# Design review: a minibinder against the ferric uptake regulation protein

The target is the ferric uptake regulation protein from Bacillota, a regulator of bacterial iron homeostasis. The site spans a helical surface and the neighboring strands and loop.

Target sequence: MAEYETKQKRILLDFLRAHPDRGFSVEELYSALCEAGPIEQVPGKSTIYRFIPKLVSEGLVKRFSGEHGRQFAYQIVSCDHCDAHLHLKCTACGGLYHMDHAVSERIMNEVLSRSNFSLDEKETVLFGVCNGCKERRKE

Starting 67-residue minibinder: MSPADADRIISLLMPALGDRDLNAVAMAQDNLSDDDFVREVRRIMRGTPGAAEYVARVEQIVREANQ

Initially, the binder's first helix lies against target K45, S46, Y49 and R50. Its second helix also covers target Y49, reaching P53 and K54 at one end and G69 through F72 at the other. All structures and outcomes here are computed predictions, with no affinity measurements behind them. Each round makes replacements in the working design, the best binder so far.

## 1. A26I

A26I decreases predicted affinity. The original alanine, on the second helix, only grazes target Y49 and P53, yet isoleucine leaves the binder without a reliable placement. There may be less room here than the light contact suggests.

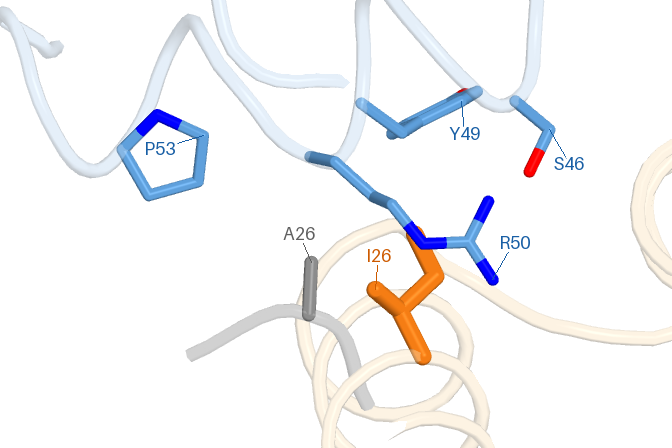
A26I beside target S46, Y49, R50 and P53, with the old side chain gray, the new one orange and target residues blue. Throughout, dashed lines are the polar contacts of just the one model drawn; only those that persist from model to model count as bonds in the text.

## 2. I10N, M14Q and A26E

Together, I10N, M14Q and A26E are predicted to be strongly deleterious. Binder I10 and M14 both rest on target S46 and Y49, and the variant cannot be positioned with confidence. Making three nonpolar positions polar probably undermines that packing, though their effects cannot be separated.

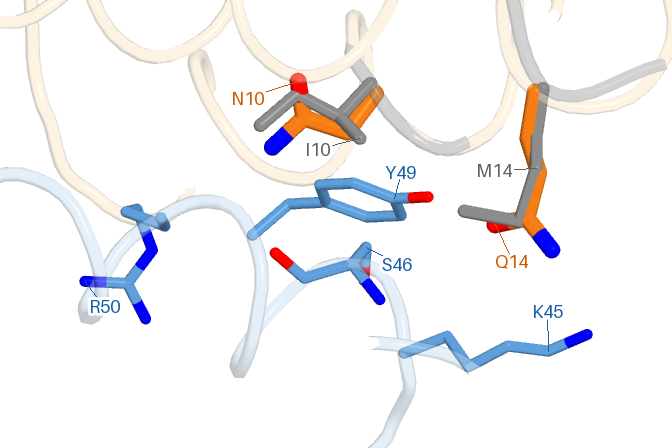
M14Q and I10N, overlaid on the earlier pose, with target K45, S46, Y49 and R50.

## 3. L22R and A26M

With L22R and A26M, predicted affinity decreases sharply. Binder L22 normally lies against target Y49, with A26 close by. No dependable complex emerges, perhaps because charge and bulk are hard to accommodate around that ring.

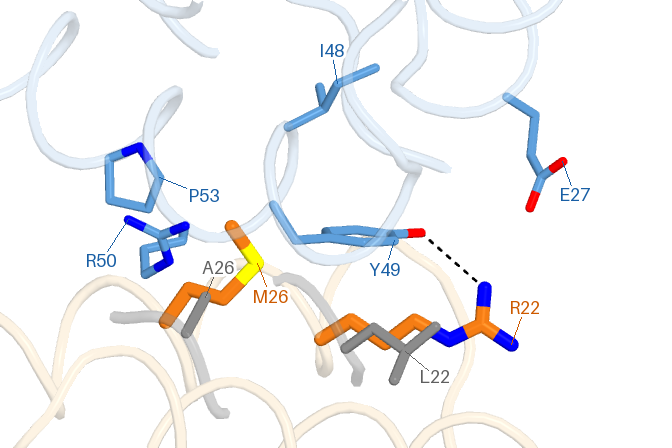
A26M and L22R near target E27, I48, Y49, R50 and P53.

## 4. D7A and I10F

Pairing D7A with I10F brings a large decrease in predicted affinity. Binder D7 forms a salt bridge with target R50, while binder I10 fits against target S46, Y49 and R50. The variant's placement is uncertain; the missing charge, the larger ring or both could be responsible.

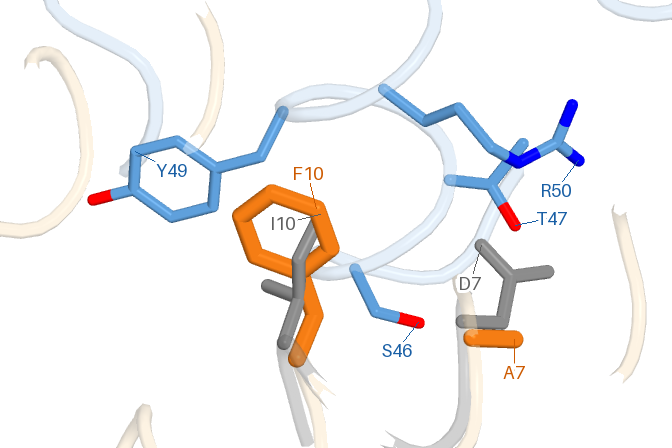
D7A and I10F, overlaid on the earlier pose, with target S46, T47, Y49 and R50.

## 5. D7F

D7F alone is predicted to be highly deleterious. Phenylalanine cannot keep the salt bridge to target R50, and no convincing binding arrangement remains. This suggests that the position suits a small acidic group much better than an aromatic one.

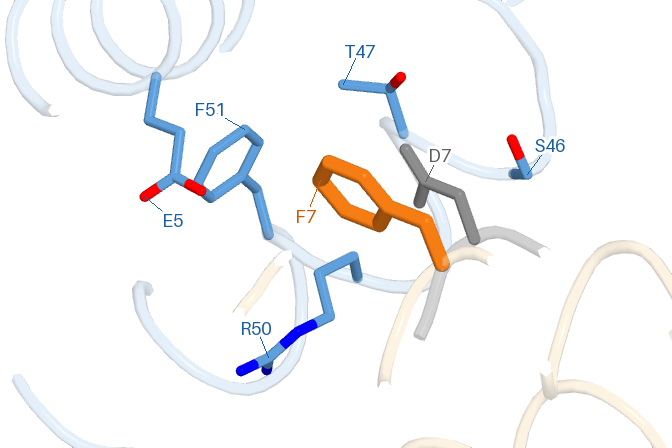
D7F among target E5, S46, T47, R50 and F51.

## 6. P3H, D7Q and I10T

Predicted affinity decreases greatly with P3H, D7Q and I10T. Binder P3 originally touches target E5, and the other replacements remove the charge facing target R50 and shrink a hydrophobic contact. Without a trustworthy model of the complex, the cost cannot be assigned to any one change.

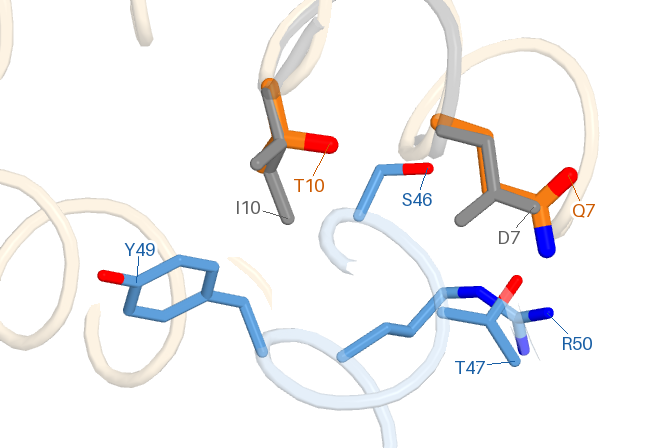
D7Q and I10T, overlaid on the earlier pose, with target S46, T47, Y49 and R50.

## 7. S11D and D30Q

Predicted affinity increases greatly with S11D and D30Q, and both enter the working design. Position 11 exchanges a hydrogen bond to target S46 for a salt bridge to K45. Position 30 gives up its salt bridge to target K54, instead hydrogen bonding to E5 and leaning on R50.

The binder also moves: its D7 leaves target R50 to touch G44 and hydrogen bond to the backbone of K45 and S46, while binder M14 loses those last two residues. The gain may come from either replacement or from the overall rearrangement.

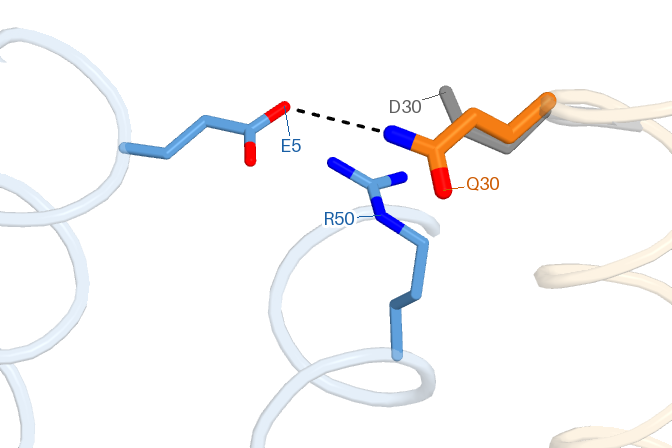
D30Q with target E5 and R50, the old binder overlaid on the new pose.

## 8. A26L

A26L is predicted to be strongly deleterious. In the shifted complex, binder A26 nestles against target S46, Y49 and R50. Leucine yields no reliable placement, consistent with crowding where the helix comes close to the target.

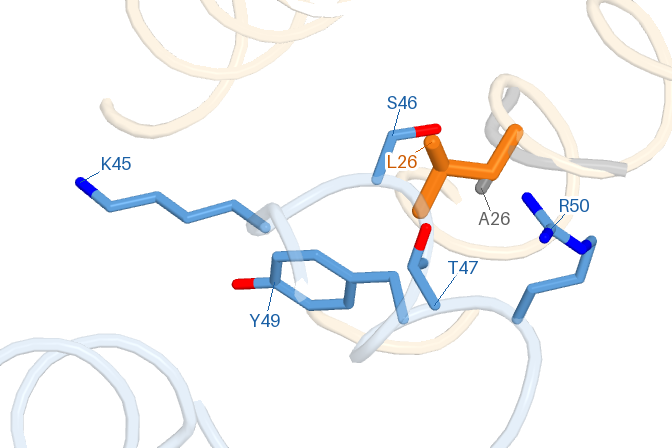
A26L, overlaid on the earlier pose, with target K45, S46, T47, Y49 and R50.

## 9. D19G and A26D

Combining D19G and A26D sharply decreases predicted affinity. Binder D19 contacts target Y49 and Q71 and hydrogen bonds to Y74 and the backbone of R70 and F72. The variant's position is unresolved, but glycine removes a well-connected side chain, and aspartate at 26 may bury a charge.

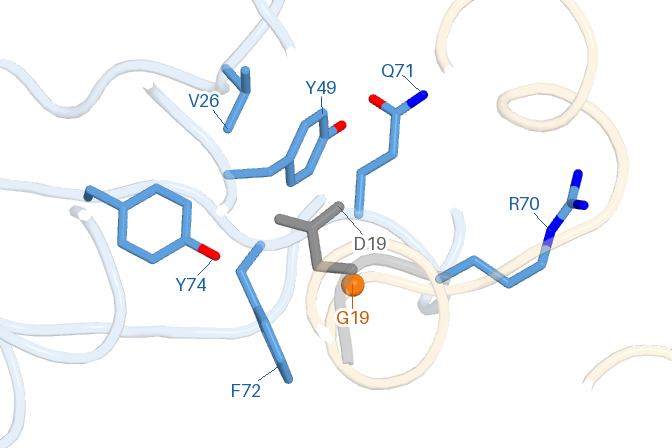
D19G, overlaid on the earlier pose, with target V26, Y49, R70, Q71, F72 and Y74.

## 10. A26I

On the current working design, A26I is predicted to be deleterious. Isoleucine keeps alanine's contacts with target Y49 and R50 but loses S46. The binder shifts, and its D7 regains the salt bridge to target R50 while losing its hydrogen bonds to the target backbone. The added bulk appears to fit only by displacing the binder.

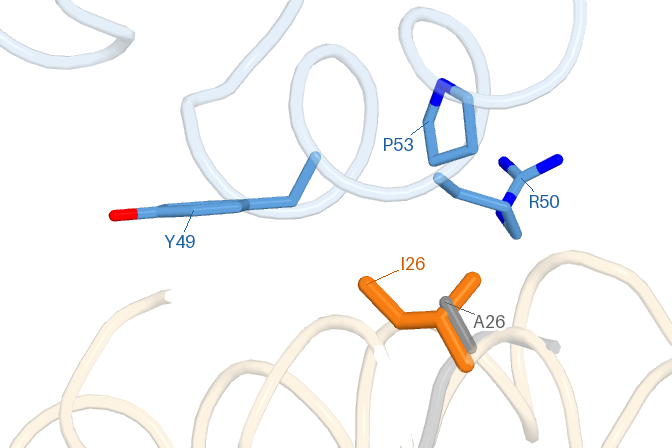
A26I with target Y49, R50 and P53, the old binder overlaid on the new pose.

## 11. A6L and P15Q

A6L with P15Q causes a large decrease in predicted affinity. Leucine makes fuller contact with target S46 than alanine does, and position 15 keeps its backbone hydrogen bond to target R70. Binder D7 gains a hydrogen bond to target S46 but loses one to the K45 backbone, while binder Q29 and Q30 lose theirs to target S46 and E5, respectively. These losses may outweigh the added packing.

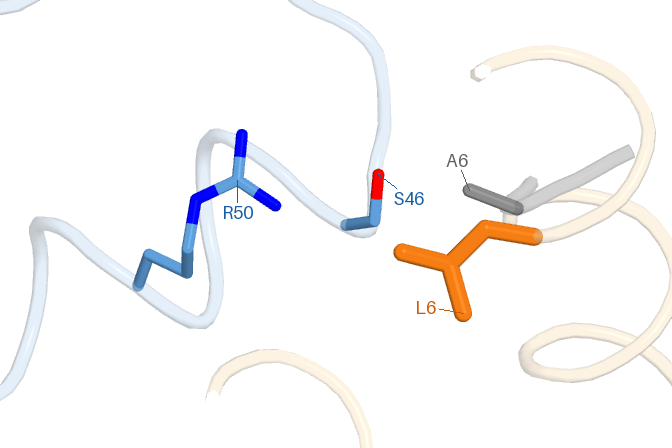
A6L beside target S46 and R50.

## 12. N23T

N23T is predicted to be neutral and is not retained. Threonine preserves the contact with target P53 and adds a hydrogen bond to the Y49 backbone, while binder A26 loses contact with that tyrosine. The changes may roughly cancel.

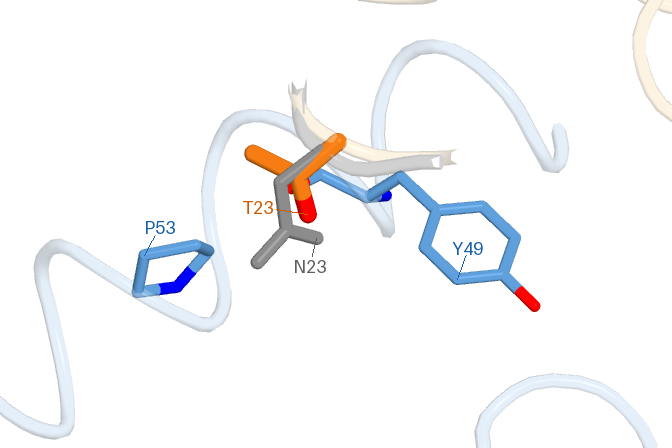
N23T beside target Y49 and P53.

## 13. N23Y

N23Y increases predicted affinity and joins the working design. Where asparagine touches only target P53, tyrosine also lies against Y49 and hydrogen bonds to R63 and Y74. Binder D19 gains a hydrogen bond to target Y49 as well. The ring and hydroxyl seem to link the target's helix and strands across a distance that threonine cannot span.

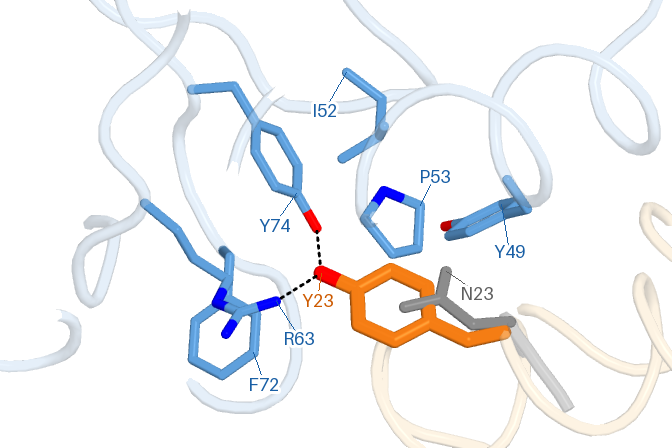
N23Y among target Y49, I52, P53, R63, F72 and Y74.

## 14. D11E, M27L and V62I

D11E, M27L and V62I are jointly predicted to be beneficial, and all are carried forward. Position 11 trades its salt bridge with target K45 for a hydrogen bond to S46, and position 27 moves from target R50 to P53, a natural partner for leucine. Position 62, on the fourth helix, has no stable target contact before or after.

As the binder shifts, its D7 exchanges hydrogen bonds to the target backbone for packing against S46 and T47 and a hydrogen bond to T47. No single replacement can be credited.

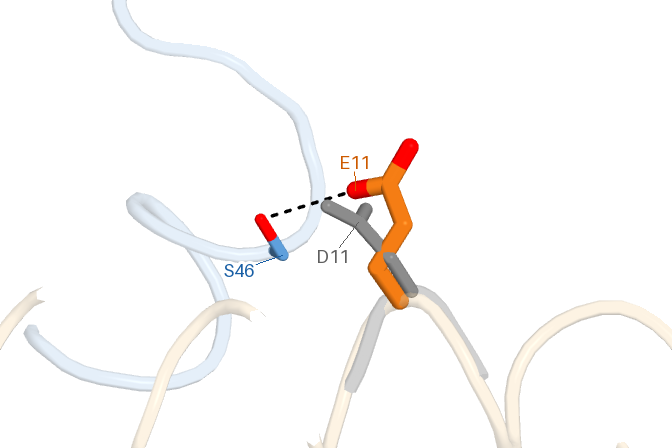
D11E with target S46, the old binder overlaid on the new pose.

## 15. D19Q and L22F

With D19Q and L22F, predicted affinity decreases steeply. Both original residues touch target Y49, and the aspartate hydrogen bonds to it and to the target F72 backbone. The variant has no dependable placement, possibly because the larger side chains disrupt this close fit.

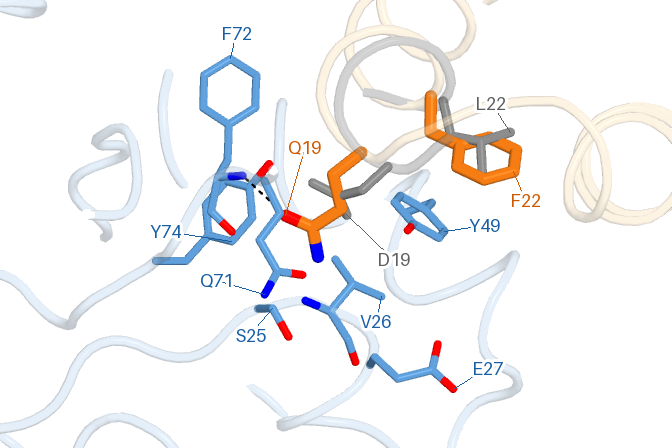
D19Q and L22F near target S25, V26, E27, Y49, Q71, F72 and Y74.

## 16. Q29M

Q29M leaves predicted affinity essentially unchanged and is not kept. Neither side chain engages the target consistently in this arrangement. Binder E11 loses its hydrogen bond to target S46, apparently at little cost.

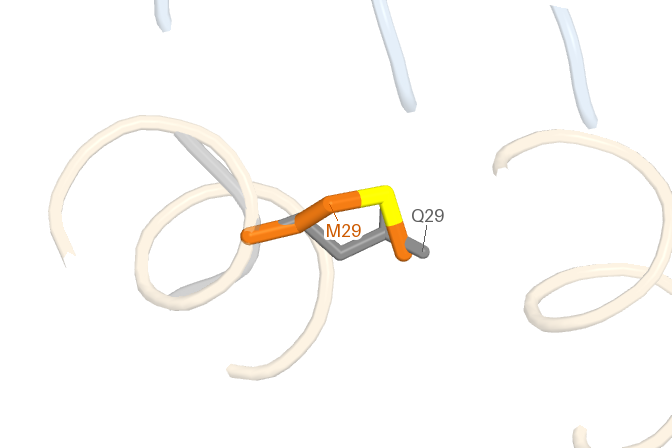
Q29M, with no target residue close enough to be drawn.

## 17. D19I, A26N and Q30E

The combination of D19I, A26N and Q30E is predicted to be strongly deleterious. Isoleucine cannot make aspartate's side-chain hydrogen bonds, and asparagine adds polar bulk facing target Y49 and P53. Glutamate cannot donate a hydrogen bond to the target K54 backbone as glutamine can. Any of these could matter, but the modelled complex is too uncertain to distinguish them.

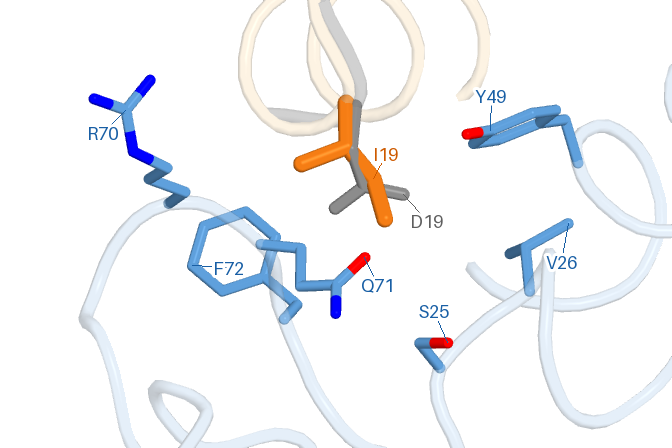
D19I, overlaid on the earlier pose, with target S25, V26, Y49, R70, Q71 and F72.

## The resulting design and the target's preferences

The best design carries S11E, N23Y, M27L, D30Q and V62I relative to the start. Its predicted affinity is much higher, and its interface is modelled with confidence.

Final sequence: MSPADADRIIELLMPALGDRDLYAVALAQQNLSDDDFVREVRRIMRGTPGAAEYVARVEQIIREANQ

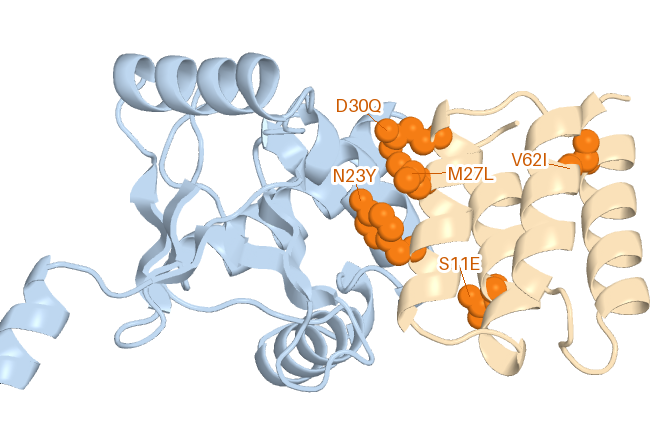
The final complex, with the target pale blue, the binder pale orange and side chains that differ from the start as orange spheres.

The predictions favor a binder that surrounds target Y49 with nonpolar side chains, here I10, M14, L22 and a small A26. They favor tyrosine at binder position 23, which finally rests against target I52, P53, R63, F72 and Y74. Two binder aspartates appear to anchor this patch: D7 at target T47 and R50, and D19 at target Y49 and the F72 backbone. Binder E11 beside target S46, and binder L27 and Q30 around target P53, are supported only as parts of combined replacements.

The predictions argue against enlarging binder A26 or placing phenylalanine at position 7. Polar replacements in the nonpolar patch, loss of binder D19 and the A6L and P15Q pair also look best avoided, although that evidence comes from rounds with several changes.